Reading a nanobody interface on a plasmid stabilization protein

The surface covered here joins the edge of a sheet near the target's N-terminus to the faces of neighboring helices, and it mixes acidic, basic and hydrophobic side chains. The target is a plasmid stabilization protein from Hyphomicrobiales, possibly one domain of it, and the binder is a 117-residue nanobody. All structures and binding outcomes are computed predictions, with no experiment behind them.

Target sequence: MAEVVYSRQARADMLDVWLWIAETSGATMADTLIERIERRVSMLANHPEMGPVRPEIAEAARVLVSERWLVLYCIDEMLVRIVRVVDGARDLRQIEWSTSGKPAARS

Starting nanobody: QVQLAESGGGLVQPGGSLRLSCSASGGDFDIYYHGWYRQAPGKQRELVASILTFFRVVTNYADSVKGRFTISRDNVEKRVYLEMNNLKPEDTAVYYCNAYYDDERYWGQGTQVTVSS

Here is the predicted structure of the unmutated complex.
């Protein structure tokens, strides 16, 4: 079982997603959609490689699709690190990925 | 800097129960992730339970402890607990609290749990 953790930036992304949904659709809907993202991410604990590699983003980058959202993550041994959570309509090459191209990157 | 301290270990008979506690000190912070690990003599350290407290509480358990152990967090006291029920001799190990904060990992010193008749 791998550990699944969110980076500082991924936590900020999740808060931004929540706020955007809450403003447009209300807090109840925001809670619901965030829960779905969190549930999908938690599956990585037992299936860390379920998101395909996306080397065009960064060498170690993987992408897990959660409905309209993309969860950008990497694997370091038994640690799954969620790096970003972004809208699926965005160009992934334009997303800042501070830890994706670096071995054992730290912030 | 974050410092973790475990308590609640001890000697119990098979079928008994223990409650481990983990407290964090070293600043005013909001830790989003805790894990409980254990290490028996001659074995690798293994993750037995984890709790993520972000938007909602997400828990995970190793198959070997599922249904017997429960991880929880007291948001007021900023303490994390591991409730261990129906303990078995194979649960004998040093139990370590773990936390991730600000992209860094922190460990406690460990607390011994011994299950023996």
């Amino acid at each position: 079982m791998a550990e699944v953790v969110y980076s500082r930036q991924a936590r900020a992304d999740m808060l931004d997603v929540w706020l955007w949904i809450a403003e447009t659709s209300g807090a109840t809907m925001a809670d619901t959609l965030i829960e779905r993202i969190e549930r999908r991410v938690s599956m990585l604990a037992n299936h860390p490689e379920m998101g395909p590699v996306r080397p065009e983003i960064a060498e170690a980058a993987r992408v897990l699709v959660s409905e309209r959202w993309l969860v950008l993550y990497c694997i370091d041994e038994m640690l799954v690190r969620i790096v970003r959570v972004v809208d699926g309509a965005r160009d992934l090459r334009q997303i800042e990925w501070s830890t994706s191209g670096k071995p054992a990157a730290r912030s | 800097q974050v410092q973790l301290a475990e308590s609640g270990g001890g000697l119990v008979q098979p079928g008994g129960s223990l409650r481990l506690s983990c407290s964090a000190s070293g600043g005013d912070f909001d830790i989003y992730y805790h894990g409980w690990y254990r290490q028996a003599p001659g074995k690798q350290r293994e993750l037995v339970a984890s709790i993520l407290t972000f938007f909602r509480v997400v828990t995970n358990y190793a198959d070997s402890v599922k249904g017997r152990f429960t991880i929880s967090r007291d948001n007021v006291e900023k303490r994390v607990y591991l409730e261990m029920n129906n303990l078995k001799p194979e649960d004998t190990a040093v139990y370590y609290c773990n936390a991730y904060y600000d992209d860094e990992r922190y460990w406690g010193q460990g607390t011994q749990v011994t299950v023996s008749s």

Residues are numbered sequentially along each chain, without an antibody numbering scheme. Every design edits the best nanobody so far, called the parent, and is compared with it.

Q: Design 1 combines F54L and Y101D. Binder Phe54, in CDR2, rests against target Arg11 and Met14, while Tyr101, in CDR3, makes no lasting contact. What follows?

A: The pair is predicted to boost binding and becomes the parent. Leu54 keeps target Arg11 and trades Met14 for Tyr6, while Asp101 stays out of contact. Elsewhere, the binder's Arg56 backbone and Asn98 gain hydrogen bonds to target Glu38 and Glu3, respectively. Leucine may let the loop settle better, but neither edit is tested alone.

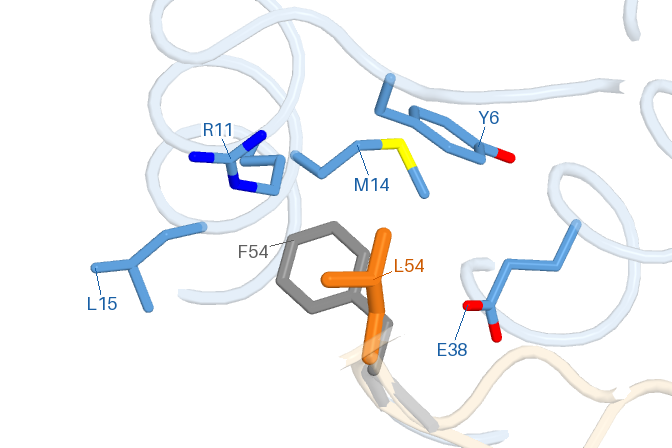
F54L near target Tyr6, Arg11 and Met14, with the old side chain gray, the new one orange and target residues blue. Here and below, any dashes link polar atoms that lie close in one sampled model; only those that persist from model to model count as bonds in the text.

Q: Design 2 makes Y32F in CDR1. Binder Tyr32 lies against target Arg11 and hydrogen-bonds to both Arg11 and the Tyr6 backbone. What does removing its hydroxyl do?

A: It is expected to reduce affinity. Phe32 still touches target Arg11, but both hydrogen bonds vanish. The likely cost is giving up those bonds with no extra packing in return.

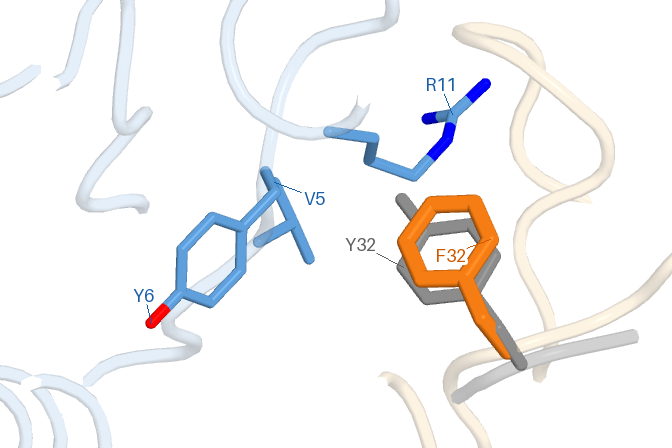
Y32F beside target Val5, Tyr6 and Arg11.

Q: Design 3 makes D102Y in CDR3, where binder Asp102 forms salt bridges with target Arg8 and Arg11. How does a tyrosine compare?

A: This edit is expected to hurt. Tyr102 lies against target Ser7, Arg8 and Arg11 and hydrogen-bonds to Arg11, but the bridges are gone, as is the one from binder Asp103 to Arg11. The two arginines appear to favor opposite charge over added bulk.

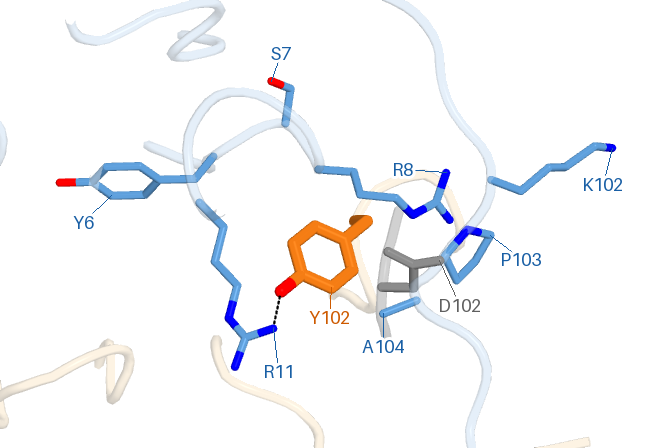
D102Y near target Ser7, Arg8 and Arg11.

Q: Design 4 pairs Y33D with F55H. Binder Tyr33, in CDR1, covers target Glu3 and Val5, and Phe55, in CDR2, sits among Met14, Leu15, Trp18 and Ile34. What is the effect?

A: Together they are predicted to diminish binding, and the nanobody shifts on the target. Asp33 bridges to target Arg11, while His55 hydrogen-bonds to Glu38 and leaves Met14 and Leu15. Binder Tyr32 also loses contacts. The new polar bonds probably fail to repay the lost packing, though either edit could be responsible.

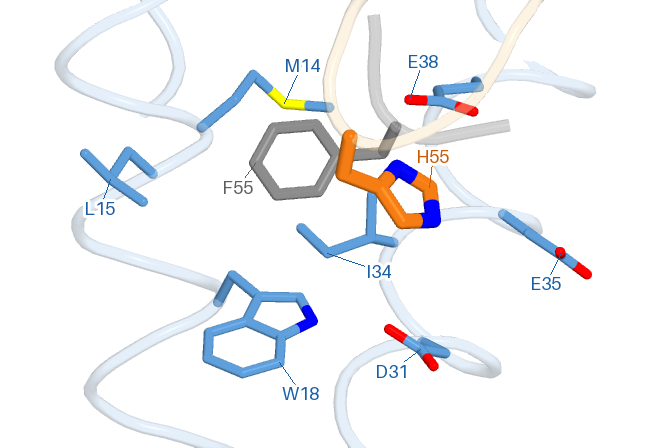
F55H among target Met14, Leu15, Trp18, Asp31, Ile34 and Glu38.

Q: Design 5 makes R105Y in CDR3. Binder Arg105 forms a salt bridge with target Glu3. What happens with a neutral ring there?

A: Affinity is expected to fall sharply. Tyr105 hydrogen-bonds to target Glu3 and touches Leu79, but it cannot pair charges, and binder Tyr100 loses its own hold on Glu3. Arginine may both balance this glutamate and help organize the side chains around it.

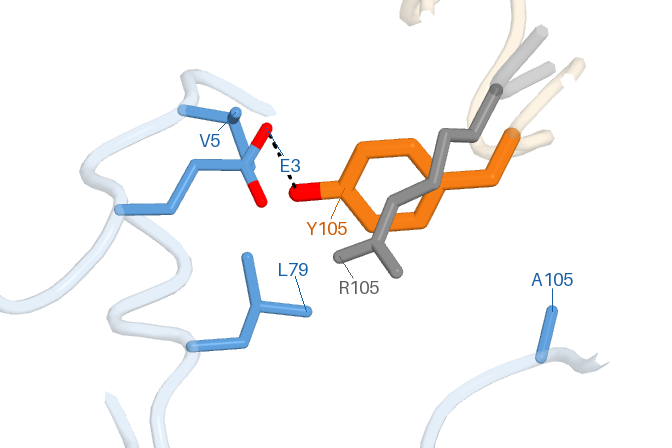
R105Y near target Glu3, Val5 and Leu79.

Q: Design 6 combines F55L, V58L, Y100I and D102E. Binder Phe55 occupies the hydrophobic patch around target Trp18, and Val58, also in CDR2, touches Glu38. In CDR3, Tyr100 covers target Glu3 and Val5 and hydrogen-bonds to Glu3, while Asp102 bridges Arg8 and Arg11. How does the set fare?

A: It is predicted to diminish binding greatly. Leu55 reaches only target Trp18 and Ile34, Leu58 still touches Glu38, Ile100 keeps only Val5, and Glu102 bridges Arg8 but not Arg11. Several losses plausibly add up, and none can be singled out.

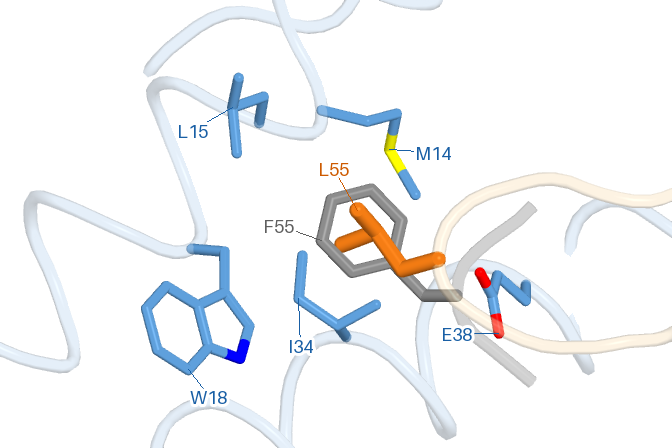
F55L among target Met14, Leu15, Trp18 and Ile34.

Q: Design 7 makes F55Y, adding a hydroxyl to the binder ring that contacts target Met14, Leu15, Trp18 and Ile34. What is the result?

A: The addition is expected to hurt. Tyr55 gains hydrogen bonds to target Trp18 and Asp31 but leaves Met14 and Leu15, as His55 did. A polar group seems to draw the ring away from the hydrophobic patch.

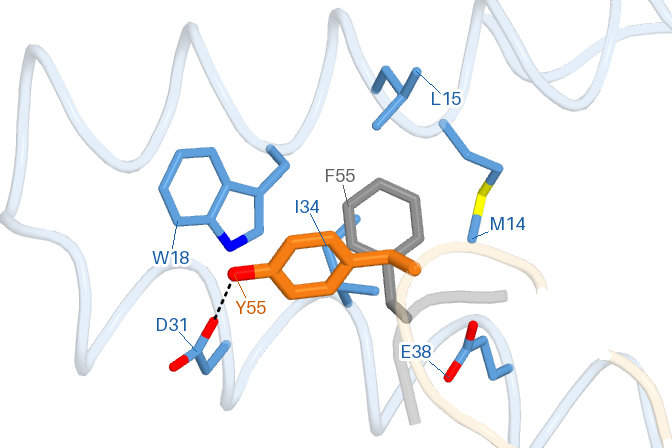
F55Y with target Met14, Leu15, Trp18, Asp31 and Ile34.

Q: Design 8 makes L54H. Binder Leu54 nestles against target Tyr6 and Arg11. How does histidine do in its place?

A: A large drop in affinity is predicted. His54 touches the same two residues, so its own contacts do not explain the result. Binder Phe55 loses target Met14 and binder Asp103 loses its bridge to Arg11, suggesting that the polar ring unsettles the surrounding interface.

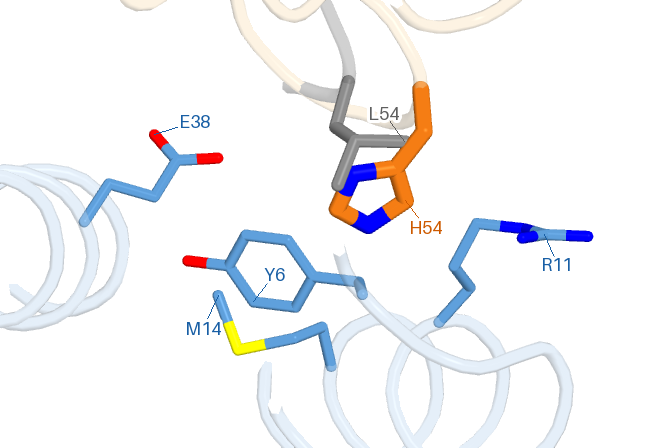
L54H near target Tyr6, Arg11 and Met14.

Q: Design 9 combines Y32L, D102W, D103Q and R105N. Binder Tyr32 hydrogen-bonds to target Tyr6 and Arg11, Asp102 and Asp103 engage Arg8 and Arg11, and Arg105 bridges Glu3. What do these edits do?

A: They are expected to reduce affinity greatly, and no reliable bound arrangement emerges, so new contacts cannot be described. Removing three charged CDR3 side chains is a plausible cause, although the CDR1 edit may contribute.

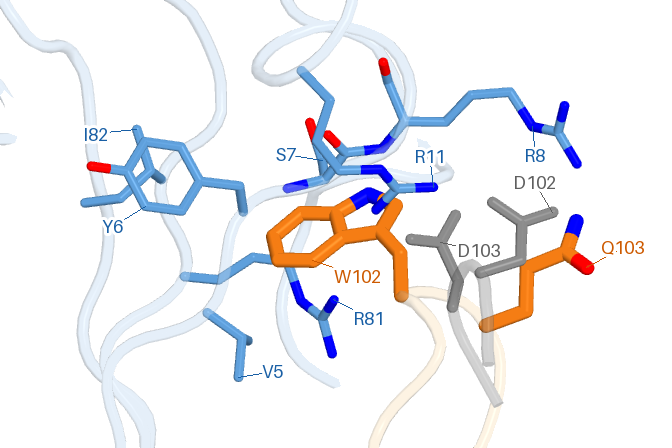
D102W and D103Q, overlaid on the parent's pose, near target Ser7, Arg8 and Arg11.

Q: Design 10 makes L54N, putting an amide of similar size where binder Leu54 meets target Tyr6 and Arg11. What changes?

A: The edit is predicted to diminish binding. Asn54 only grazes target Tyr6, Arg11 and Glu38, and binder Asp103 again loses its bridge to Arg11. Taken with histidine, this suggests that the position prefers a nonpolar side chain.

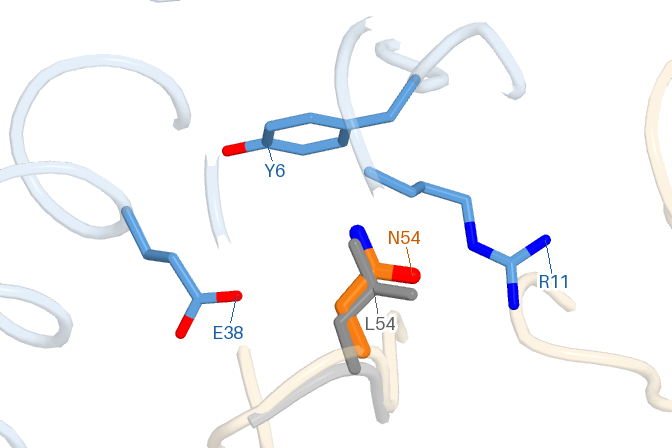
L54N beside target Tyr6, Arg11 and Glu38.

Q: Design 11 combines D28T, L54I, F55L and V58T. Binder Asp28, in CDR1, has no lasting contact, Leu54 meets target Tyr6 and Arg11, Phe55 covers the Trp18 patch, and Val58 touches Glu38. Where does this leave binding?

A: Predicted binding is about the same, and the parent stays. Ile54 adds target Met14, Thr58 brushes Glu38 and Ser42, and Thr28 remains out of contact. Unlike in design 6, Leu55 keeps all four hydrophobic partners, so leucine can apparently serve here, depending on the accompanying edits.

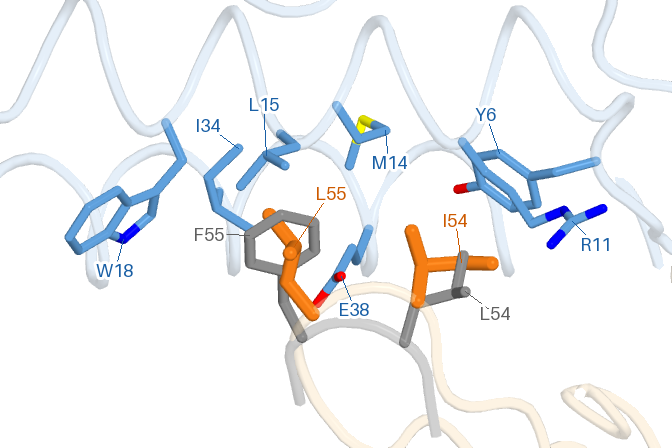
F55L and L54I with target Tyr6, Arg11, Met14, Leu15, Trp18 and Ile34.

Q: Design 12 pairs S50F with L54F in CDR2. Binder Ser50 scarcely reaches target Met1, and Leu54 contacts Tyr6 and Arg11. How do two rings fare?

A: They are expected to hurt. Phe50 reaches target Met1, Val4 and Ala45, and Phe54 adds Met14. However, binder Leu52 loses target Tyr6, and binder Asn98 and Tyr100 lose hydrogen bonds to Glu3. The bulk of either ring may displace existing interactions.

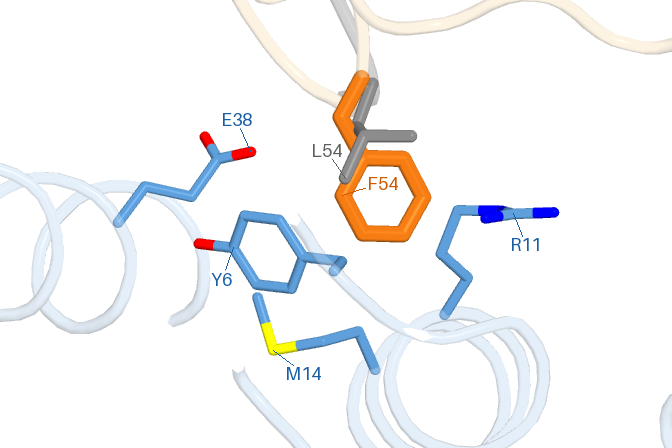
L54F near target Tyr6, Arg11 and Met14.

Q: Design 13 makes R56S in CDR2. Binder Arg56 lies against target Asp31 and Glu35, forms a salt bridge with Asp31, and hydrogen-bonds to Glu38 through its backbone. What does a short, neutral side chain do?

A: It is expected to enhance affinity, and R56S is carried forward. Ser56 keeps target Glu35 and the backbone bond, and adds a side-chain hydrogen bond to Glu38. Arginine's salt-bridge partners vary between designs, so a compact hydroxyl may be worth more than a flexible, unsettled charge.

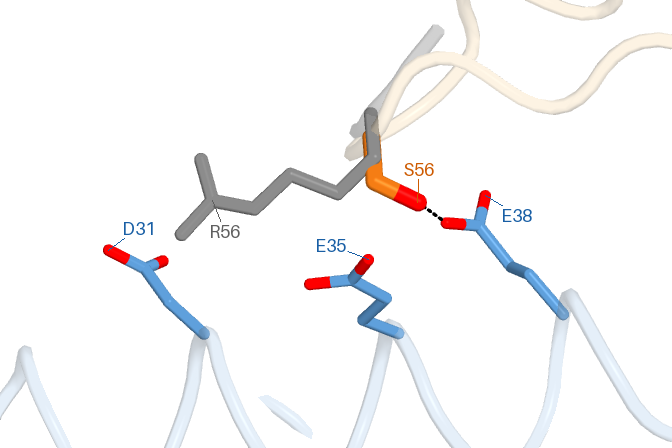
R56S with target Asp31, Glu35 and Glu38.

Q: Design 14 pairs F55S with D102L. Binder Phe55 covers the hydrophobic patch and hydrogen-bonds through its backbone to target Glu38, while Asp102 bridges Arg8 and Arg11. What comes of the pair?

A: It is predicted to diminish binding severely, leaving no dependable model of the complex. Serine is probably too small and polar for the patch, and leucine offers the arginines no charge, but their shares of the loss are unknown.

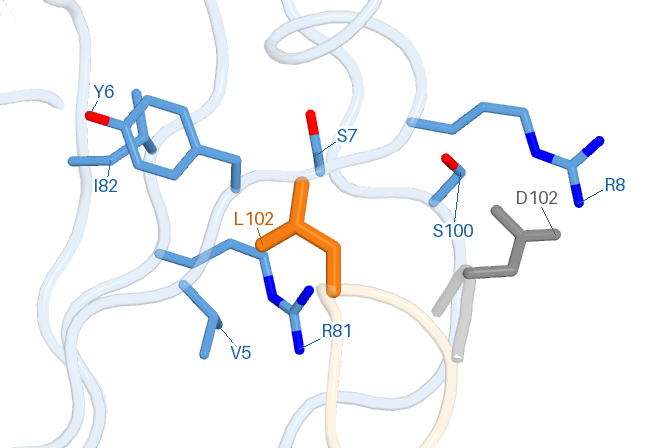
D102L, overlaid on the parent's pose, near target Tyr6, Ser7 and Arg8.

Q: Design 15 combines L52F, S56G, D102S and D103L. In the binder's CDR2, Leu52 touches target Tyr6 and Ser56 hydrogen-bonds to Glu38, while in CDR3 both aspartates engage the Arg8 and Arg11 pair. How does it compare?

A: The set is expected to hurt badly, and the nanobody cannot be placed with confidence. As in design 9, both aspartates are gone, which is a likely contributor, though the CDR2 edits cannot be cleared.

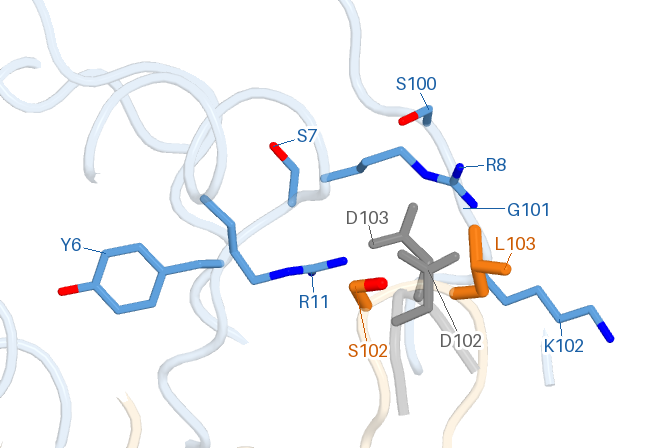
D103L and D102S, overlaid on the parent's pose, near target Ser7, Arg8 and Arg11.

Q: Design 16 makes Y100M. Binder Tyr100 covers target Glu3 and Val5 and hydrogen-bonds to Glu3. What does methionine bring?

A: The swap is expected to reduce affinity. Met100 retains only target Val5, and binder Asn98, Asp102 and Asp103 lose hydrogen bonds too. Tyrosine's grip on Glu3 may steady the rest of CDR3.

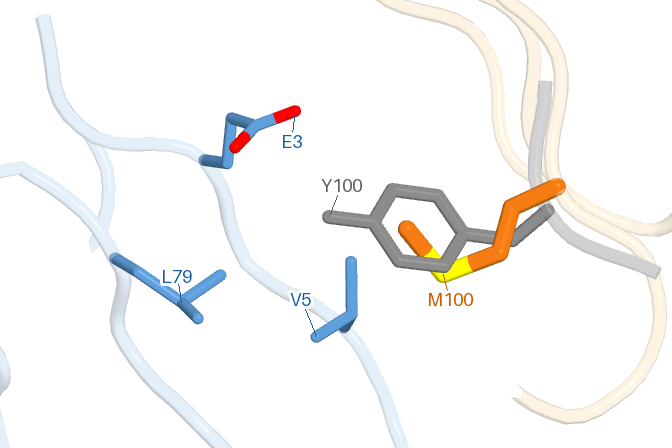
Y100M near target Glu3, Val5 and Leu79.

Q: Design 17 pairs L54T with Y100F. Binder Leu54 contacts target Tyr6 and Arg11, and Tyr100 engages Glu3 and Val5. What is the outcome?

A: Binding is predicted to diminish steeply. Thr54 hydrogen-bonds to target Glu38 but loses Tyr6, and Phe100 touches Val5 and Leu79 but loses Glu3. Both changes echo earlier losses at these positions, so both may contribute.

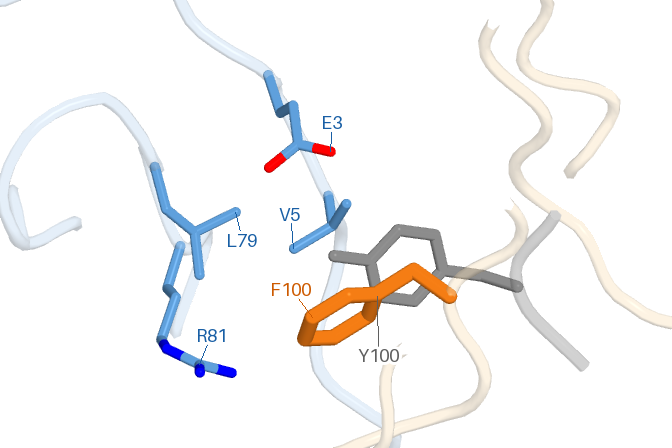
Y100F with target Glu3, Val5 and Leu79.

Q: Design 18 combines D28T, Y32W, H34F and L52I. Binder Asp28 and His34, in CDR1, make no lasting contact. Tyr32 touches target Arg11 and hydrogen-bonds to the Tyr6 backbone, and Leu52 touches Tyr6. What is the net effect?

A: The combination is predicted to boost binding and becomes the parent. Trp32 spreads across target Val5, Tyr6 and Arg11, while Ile52 only skims Val4 and Tyr6, and Thr28 and Phe34 stay out of contact. Binder Asp103 gains a bridge to target Arg8. Tryptophan's breadth may repay the lost hydrogen bond as phenylalanine could not, but no edit is isolated.

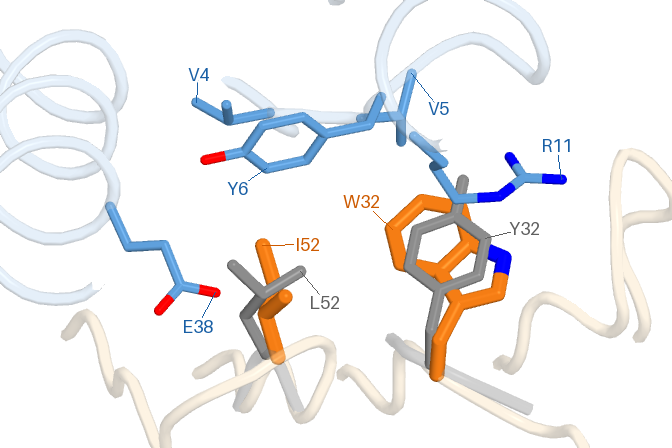
Y32W and L52I near target Val4, Val5, Tyr6 and Arg11.

Q: Design 19 makes Y33L. In this parent, binder Tyr33 rests against target Glu3 alone. How does leucine compare?

A: Affinity is expected to stay essentially unchanged, so the parent is kept. Leu33 makes only glancing contact with target Glu3, Val4 and Val5. The ring seems dispensable here, perhaps because other binder residues already hold Glu3.

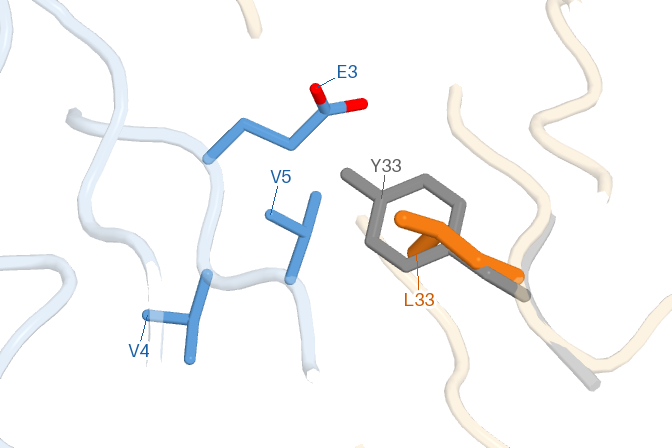
Y33L beside target Glu3, Val4 and Val5.

Design 18 is the best overall, carrying D28T, Y32W, H34F, L52I, F54L, R56S and Y101D. Its interface is modelled with confidence, and it is predicted to bind far better than the start.

Final nanobody: QVQLAESGGGLVQPGGSLRLSCSASGGTFDIWYFGWYRQAPGKQRELVASIITLFSVVTNYADSVKGRFTISRDNVEKRVYLEMNNLKPEDTAVYYCNAYDDDERYWGQGTQVTVSS

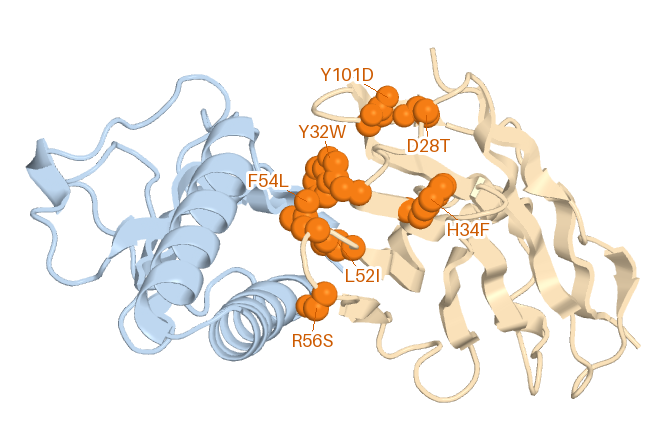
The final complex, with the target pale blue, the binder pale orange and side chains that differ from the start shown as orange spheres.

For this target, the predictions favor charge matching in CDR3, with binder Asp102 and Asp103 facing target Arg8 and Arg11, and binder Arg105 facing target Glu3. Binder Tyr100 supplies both a ring and a hydrogen bond for that same glutamate. In CDR2, they favor an aliphatic side chain at 54 against target Tyr6 and Arg11, a sizable nonpolar one at 55 among target Met14, Leu15, Trp18 and Ile34, and serine at 56 to bond with target Glu38. Binder position 32 suits an aromatic that hydrogen-bonds or packs broadly, while 33 tolerates leucine.

The predictions weigh against neutralizing the CDR3 charges at 102, 103 and 105, replacing Tyr100 with a purely nonpolar side chain, or putting polar groups at binder positions 54 and 55. They also caution against adding bulk or hydrogen bonds at the expense of contacts already in place.